Side-chain swaps in an antibody Fv against a KaiB domain-containing protein

The target is a KaiB domain-containing protein: MDQHEPEGFEESLGNSAQDIYILRLYITGMTPNSKRAVENVKQICEQYLPGRYELEVIDIYQQPTLAQQEQIIAAPTLIKKLPGPLRRLIGDMSNTEKVLIGLDLKSK

The starting Fv, with heavy (HC) and light (LC) chains each numbered sequentially: VH: EVQLVQSGAEVKKPGASVKVSCKASGYTFTGYSIHWVRQAPGQGLEWIGYINPFLGSATYRRKFQGRVTMTADTSTSTVYMELSSLRSEDTAVYYCARFGPDPDNLTHFAYWGQGTLVTVSS VL: DVQVTQSPSSLSASVGDRVTITCRSSQSLLSPNGLNLLSWYLHKPGKAPQLLIYEASNRASGVPDRFSGSGSGTDFTLTISSLQPEDFATYYCQQGYRVTRTFGQGTKVEIK

Backbone model:
């Protein structure tokens, strides 16, 4: 597939197209909301970050200490650990444009 | 205590396949990806790829693409790495590895399996 | 792929010596948030690798303070301030800047 990246977005945010994205998605079991978030984040990563992301899905009920250390107060919560700066997005990640902006893949 | 326990040594002929297991314990299995690294005799460490056991998806280093398959069985907390079309240069000790739990430990391997020797000889 | 190259390939040293190993990356490992994504491992025959240093300068849990890491960007150094008998091993640097992790070729530290 000829991937047409919105090259100006990443350059305007200072991120290289080759930077690794380290993402953590915190959920509270496989509720409908959590399921949508997992599916939406995976789809966005495959479309916009092919081969340059690592996504971990963390169930707060199974790892409450990690959720506390990351100051997770709502679920689903998506955290971009890398590249900087740290970003947090809450919800089921259904609005692709808002997620791209929140991950510094689109300006504004 | 986090533990990664691997299956025993294997001897294979060229052209065969090998499937190495890595059984995890002491942590939430689906919360962490498992990476595979090998070391051939007289060589350094070589990263092969990883599997995300929550997503069931894997990413492989390009040189192994098409020959390696990683799977996870959440009911037994075990990942598997299968390497096919074996060659003599695939003789190596194969390790499974995991990142540490610290939120800032993002790219480096804190926990390792004991290693599995795979010997490919005619 | 990002390549990392160690120097020297091997060295002989005595207990108590200061040992310095360098690692050079083909591209900068400094992330935009200021983290240098380079790690150091110790590896002995018949044992799994052991993480020593992460993010260039942070000692992993349980690692003695004689081990220290420094450097930024493309040039990194592992220092052992006073070599102990258990430190004779092969040391590897590893970059974590890309999904494809790569390791240096190793530095074997042998007893003189």
């Amino acid at each position: 597939m000829d991937q047409h990246e919105p090259e100006g977005f990443e350059e305007s945010l200072g991120n290289s197209a080759q930077d690794i994205y380290i993402l953590r998605l915190y959920i509270t079991g496989m509720t409908p909301n959590s399921k949508r978030a997992v599916e939406n984040v995976k789809q966005i990563c495959e479309q916009y970050l092919p081969g340059r992301y690592e996504l971990e899905v963390i169930d707060i009920y199974q790892q409450p200490t990690l959720a506390q250390q990351e100051q997770i107060i709502a679920a689903p919560t998506l955290i971009k650990k890398l590249p900087g700066p740290l970003r947090r997005l809450i919800g089921d990640m259904s609005n692709t444009e808002k997620v791209l902006i929140g991950l510094d893949l689109k300006s504004k | 205590e986090v533990q990664l326990v691997q299956s025993g040594a294997e001897v294979k002929k060229p052209g065969a396949s090998v499937k190495v297991s890595c059984k995890a314990s002491g942590y939430t299995f689906t919360g962490y990806s498992i990476h595979w690294v090998r070391q051939a005799p007289g060589q350094g460490l070589e990263w092969i790829g990883y599997i995300n056991p929550f997503l069931g998806s894997a990413t492989y280093r390009r040189k192994f693409q098409g020959r390696v398959t990683m799977t996870a069985d959440t009911s037994t907390s075990t990942v598997y790495m299968e390497l096919s079309s074996l060659r003599s240069e695939d003789t190596a000790v194969y390790y499974c590895a995991r990142f540490g739990p610290d939120p800032d430990n993002l790219t480096h391997f804190a926990y390792w399996g004991q290693g599995t020797l795979v010997t490919v000889s005619s | 792929d990002v390549q990392v190259t160690q120097s020297p390939s091997s060295l002989s040293a005595s207990v108590g010596d200061r040992v310095t190993i360098t690692c050079r990356s083909s591209q900068s490992l400094l992330s935009p948030n200021g983290l240098n994504l380079l790690s150091w491992y110790l590896h002995k025959p018949g044992k799994a690798p052991q993480l020593l240093i992460y993010e260039a300068s942070n000692r992993a849990s349980g690692v003695p303070d004689r081990f220290s890491g420094s450097g930024s960007g493309t040039d990194f150094t592992l220092t052992i301030s006073s070599l102990q008998p258990e430190d004779f091993a092969t040391y590897y640097c590893q970059q974590g800047y890309r999904v494809t992790r790569t390791f240096g070729q190793g530095t074997k530290v042998e007893i003189k």

Every structure and binding outcome here is a prediction, and none has been measured.

Is HC Thr28→Asn predicted to be a gain-of-affinity swap? No, predicted affinity falls below that of the starting design, which remains the current lead. In CDR-H1, threonine rests against target Gln62 and Gln63, while asparagine keeps only Gln62. The branched threonine probably fits this loop better, and a new hydrogen bond from LC Arg98 to the target Gln18 backbone does not compensate.

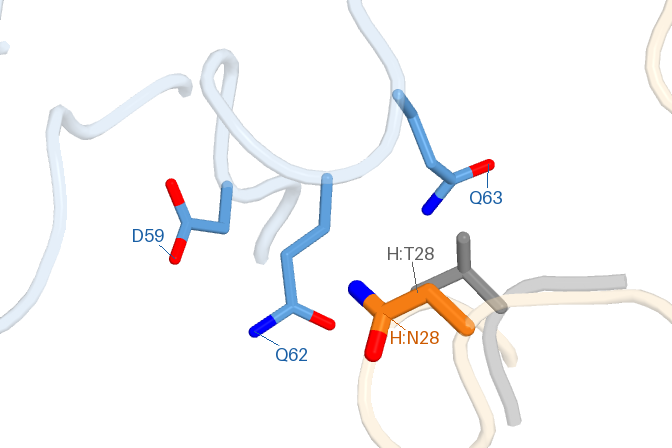
HC Thr28→Asn, with the old side chain gray, the new one orange, and target Asp59, Gln62 and Gln63 blue. In every panel, a dashed line is a polar contact in that particular model; the text goes by what most predictions agree on, which may be fewer bonds.

What is the verdict on HC Thr30→Ile? It is predicted to be strongly detrimental. This CDR-H1 threonine only grazes target Val57 and Gln62, yet with isoleucine the complex cannot be modelled reliably. Such slight contacts do not explain so large a drop.

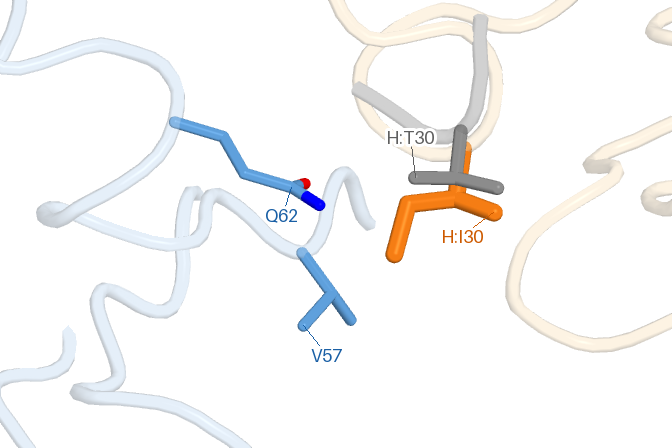
HC Thr30→Ile, laid onto the earlier design's pose beside target Val57 and Gln62.

Does the HC Tyr50→Asp variant gain or lose predicted affinity? It loses a great deal. The CDR-H2 tyrosine lies against target Glu54 and hydrogen-bonds to the backbone of target Tyr53, whereas the variant has no dependable placement. Repulsion between the new carboxylate and Glu54 is a plausible cause.

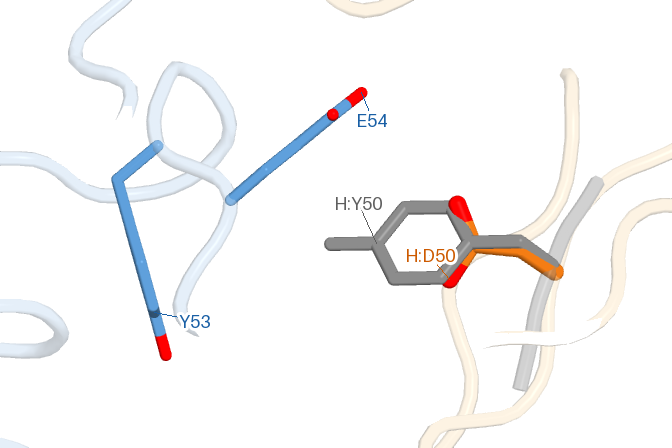
HC Tyr50→Asp, laid onto the earlier design's pose beside target Tyr53 and Glu54.

Does HC Ser33→Asn affect binding? It seems to: predicted binding improves, and this variant becomes the current lead. The CDR-H1 serine hydrogen-bonds to target Glu56 through both side chain and backbone. Asparagine keeps the backbone bond and trades the other for bonds to target Glu54 and the Leu55 backbone, suggesting that a longer side chain reaches this strand better. HC His35 and Phe99 also engage target Glu54, and LC Arg98 bonds to target Gln18, though HC Leu55 loses touch with target Leu55.

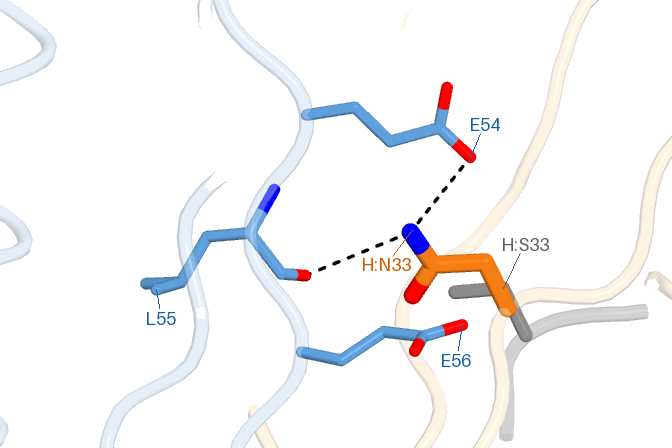
HC Ser33→Asn with target Glu54, Leu55 and Glu56.

Is the LC Arg98→Pro variant predicted to bind worse than the current lead? Yes, far worse. In CDR-L3, arginine leans on target Gln18 and hydrogen-bonds to its backbone. Proline meets target Ile20 and Ile22 instead, while HC Asn33 loses its bonds along target Glu54 to Glu56. The rigid proline ring may reshape the loop and shift how the Fv sits.

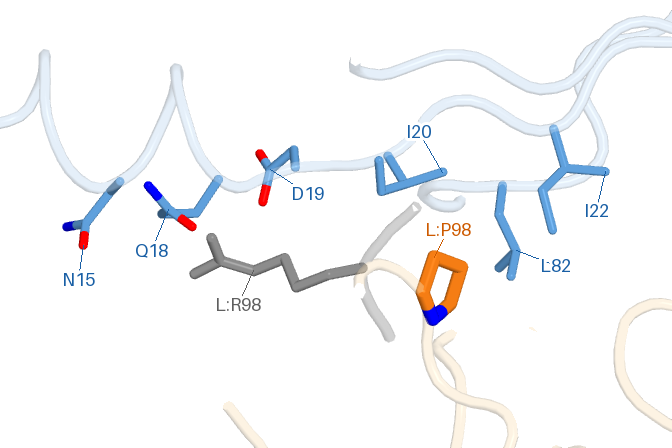
LC Arg98→Pro with target residues including Gln18, Ile20 and Ile22.

Should one expect LC Arg98→Thr to boost binding? Yes, a large boost is predicted, and the swap joins HC Asn33 in the current lead. Threonine gives up arginine's contacts with target Gln18 and settles against target Ala17. A compact side chain free of proline's backbone constraint may suit this loop, though the contacts hardly account for the size of the gain.

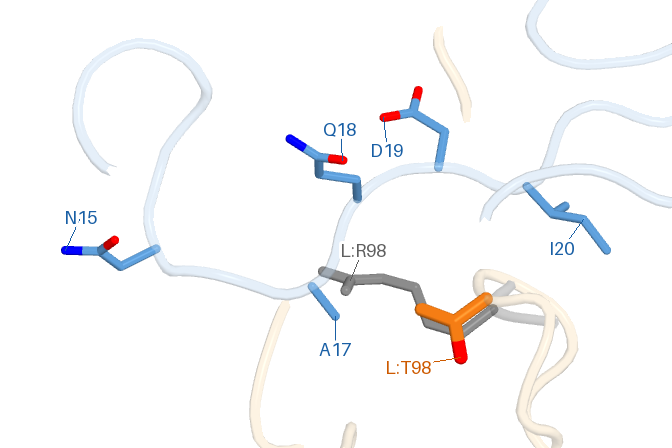
LC Arg98→Thr with target residues including Ala17, Gln18 and Asp19.

Is HC Tyr50→Asn a gain-of-affinity swap in the model? No, it reduces predicted affinity. Asparagine replaces the tyrosine's contacts with a hydrogen bond to target Glu54, which in turn loses its contacts with HC Asn33, His35 and Phe99. A short polar group here may compete for the glutamate and unsettle its other partners.

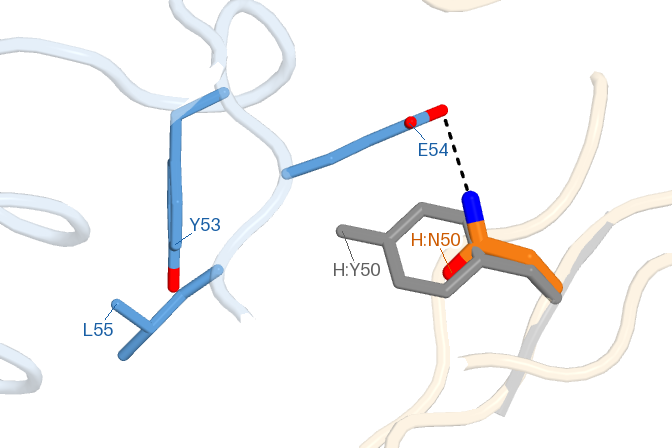
HC Tyr50→Asn with target Tyr53, Glu54 and Leu55.

What is the verdict on HC Phe99→Arg? It is predicted to be beneficial and is carried into the current lead. The CDR-H3 phenylalanine touches target Glu54, whereas arginine lies along target Glu56 and forms a salt bridge with it. HC Thr107 also gains contact with target Ile20. These additions appear to outweigh the nearby positive charge of target Arg24 and the loss of hydrogen bonds from HC Asn33 and His35 to target Glu54.

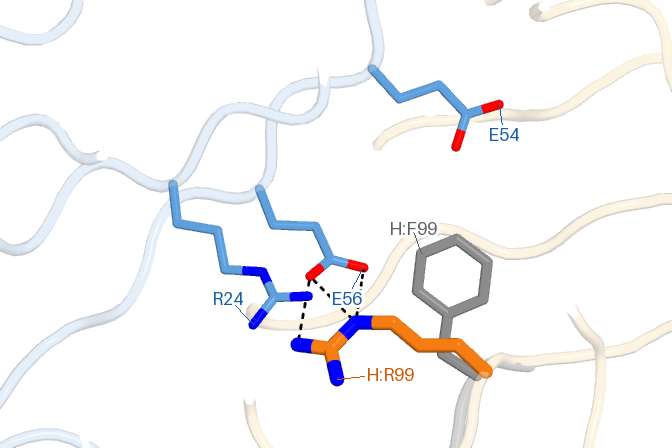
HC Phe99→Arg with target Arg24, Glu54 and Glu56.

Does the LC Leu37→Phe variant gain or lose affinity? Neither: predicted affinity is about the same, so the current lead stands. Both side chains at this CDR-L1 position make hydrophobic contact with target Leu82. The larger ring finds no new partner, and LC Pro32 loses its contact with target Pro83.

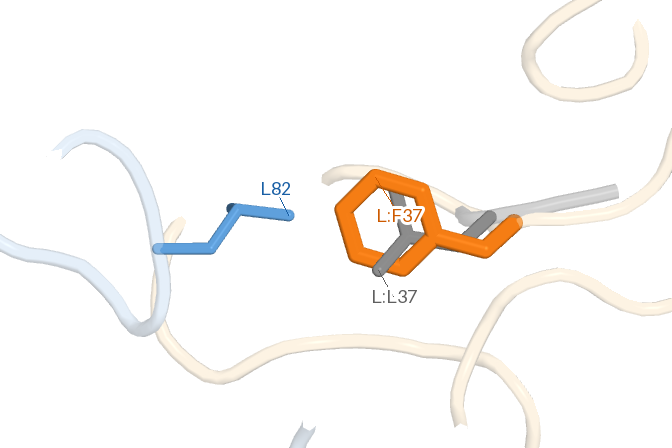
LC Leu37→Phe beside target Leu82.

Does HC Asp104→Glu affect predicted binding? It doesn't appear to. Either acid in CDR-H3 forms a salt bridge with target Lys81 while sitting near the negative charge of target Glu70. The extra methylene seems to leave that balance of attraction and repulsion intact.

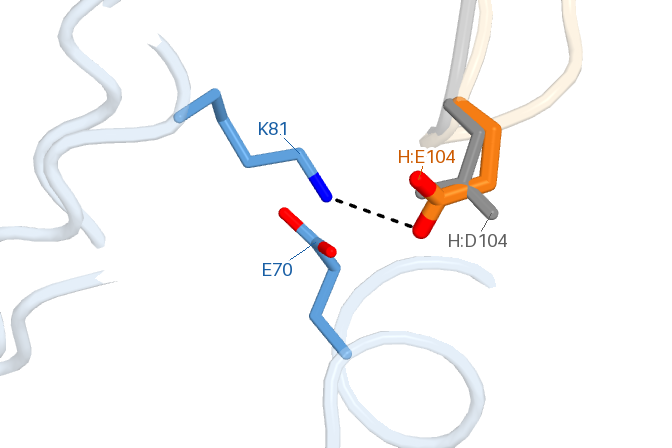
HC Asp104→Glu with target Glu70 and Lys81.

Is the HC Phe54→Tyr variant predicted to bind worse than the current lead? No, they are comparable. The CDR-H2 phenylalanine nestles among target Ile27, Met30, Val38 and Val57, and tyrosine keeps all but Met30. The shared ring probably does the work on this hydrophobic patch, where a hydroxyl has little to offer.

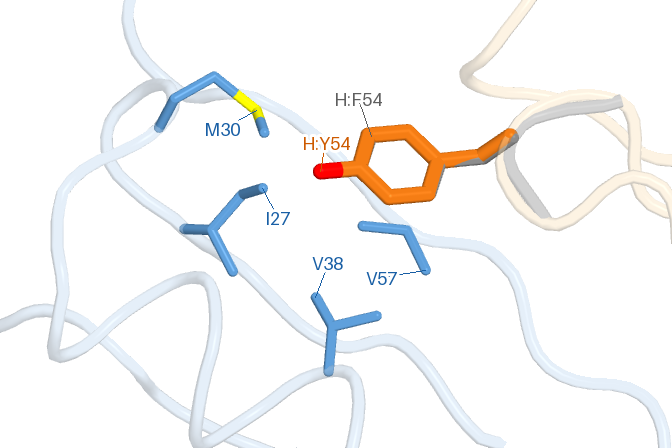
HC Phe54→Tyr with target Ile27, Met30, Val38 and Val57.

Should one expect HC Asn33→Gln to boost binding? No, expect little change. Asparagine hydrogen-bonds with target Glu56 and the Leu55 backbone, while glutamine simply rests against target Glu54. HC Arg99 also loses its packing against target Glu56. The new contact may offset these losses, so asparagine's particular hydrogen bonds do not seem essential.

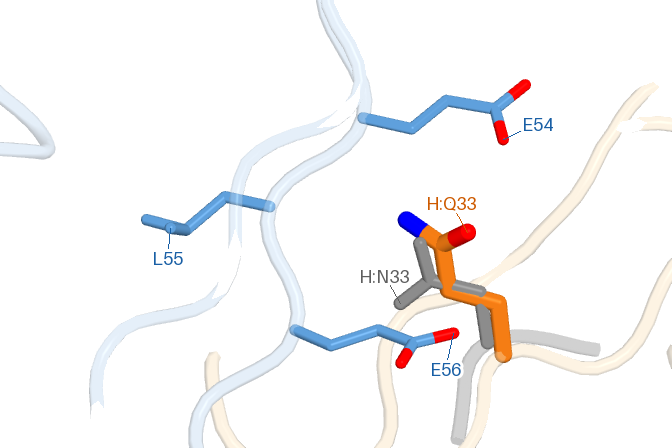
HC Asn33→Gln with target Glu54, Leu55 and Glu56.

Is LC Leu35→Phe predicted to be a gain-of-affinity swap? No, computed affinity is essentially unchanged. Both side chains at this CDR-L1 position merely brush target Leu82, which suggests a peripheral role. LC Pro32 picks up target Gly84, and HC Asp104 is no longer close to target Glu70, without evident benefit.

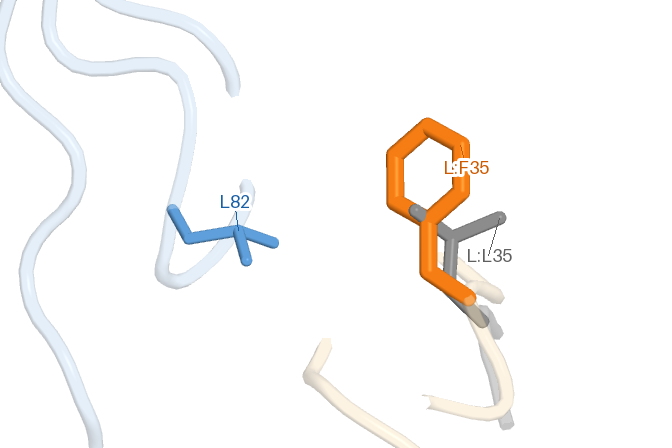
LC Leu35→Phe beside target Leu82.

What is the verdict on LC Pro32→Leu? The prediction is neutral. In CDR-L1, proline touches target Pro83, and leucine touches the adjacent Gly84 instead. This looks like an even trade along the same target loop.

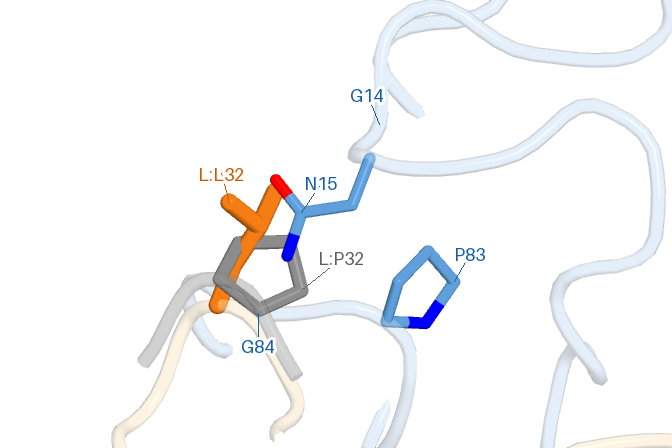
LC Pro32→Leu with target Gly14, Asn15, Pro83 and Gly84.

Does the HC Tyr50→Val variant gain or lose affinity? Neither, by prediction. Valine lacks the hydrogen bond to target Tyr53 and scarcely reaches target Glu54. Aspartate and asparagine may therefore suffer more from their polar groups than from losing the ring, although they are tested in earlier leads without HC Arg99.

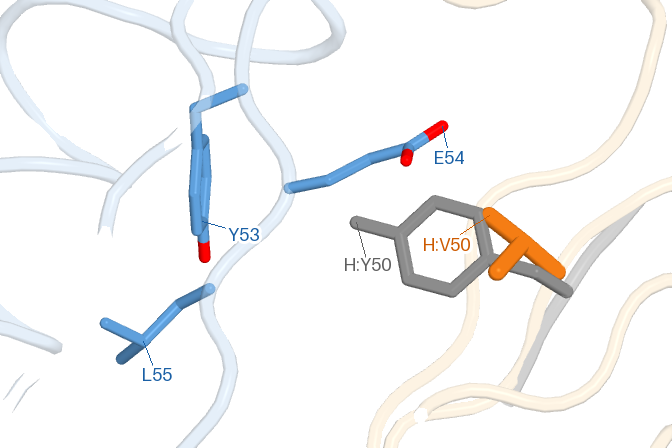
HC Tyr50→Val with target Tyr53, Glu54 and Leu55.

Does HC Tyr50→Phe affect predicted binding? It doesn't appear to. The ring stays against target Glu54, the hydrogen bond to target Tyr53 disappears, and LC Gln27 gains one to target Gln18. As with valine, the tyrosine hydroxyl seems dispensable.

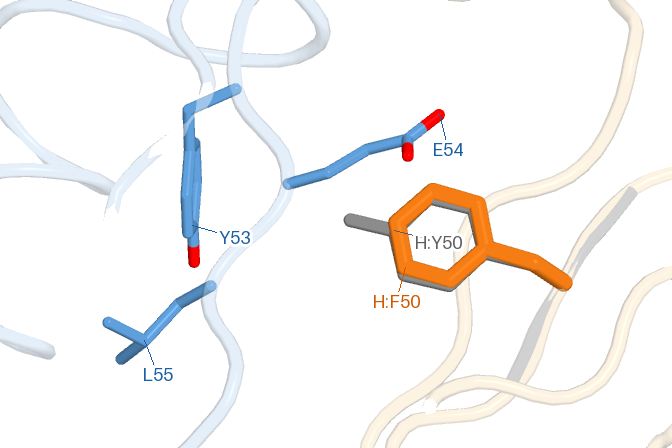
HC Tyr50→Phe with target Tyr53, Glu54 and Leu55.

Which variant ranks highest overall? HC Ser33→Asn + HC Phe99→Arg + LC Arg98→Thr, which is predicted to bind far better than the start: VH: EVQLVQSGAEVKKPGASVKVSCKASGYTFTGYNIHWVRQAPGQGLEWIGYINPFLGSATYRRKFQGRVTMTADTSTSTVYMELSSLRSEDTAVYYCARRGPDPDNLTHFAYWGQGTLVTVSS VL: DVQVTQSPSSLSASVGDRVTITCRSSQSLLSPNGLNLLSWYLHKPGKAPQLLIYEASNRASGVPDRFSGSGSGTDFTLTISSLQPEDFATYYCQQGYTVTRTFGQGTKVEIK

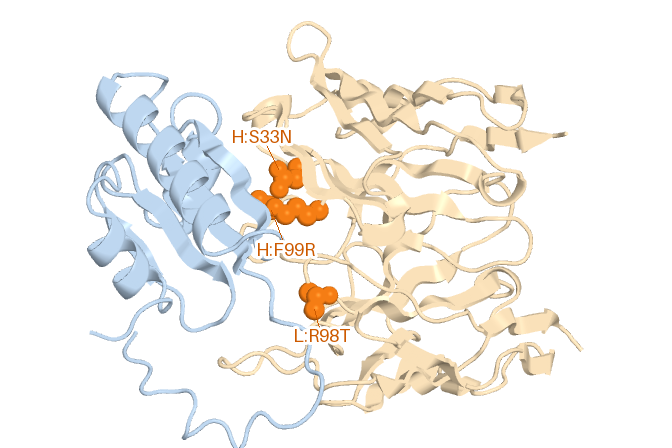
The final complex, with the target pale blue, the binder pale orange and the side chains that differ from the start as orange spheres.

What does this target want from a binder? Along the target strand from Tyr53 to Val57, the predictions favor positive and polar partners: HC Arg99 for target Glu56, LC Arg101 for target Glu54, HC Asn52 for the backbone, and asparagine or glutamine at HC position 33. Beside them, HC position 50 accepts tyrosine, phenylalanine or valine. Threonine is strongly favored at LC position 98, next to target Ala17.

Further out, the modelled interface rests on an aromatic ring at HC position 54 in the hydrophobic patch, HC Thr28 and Tyr32 by target Gln63, HC Pro103 against the target helix bearing Leu66, and an acid at HC position 104 facing target Lys81. Extra bulk at LC positions 32, 35 and 37 brings no predicted gain. The predictions disfavor aspartate or asparagine at HC position 50, proline at LC position 98, isoleucine at HC position 30 and asparagine at HC position 28.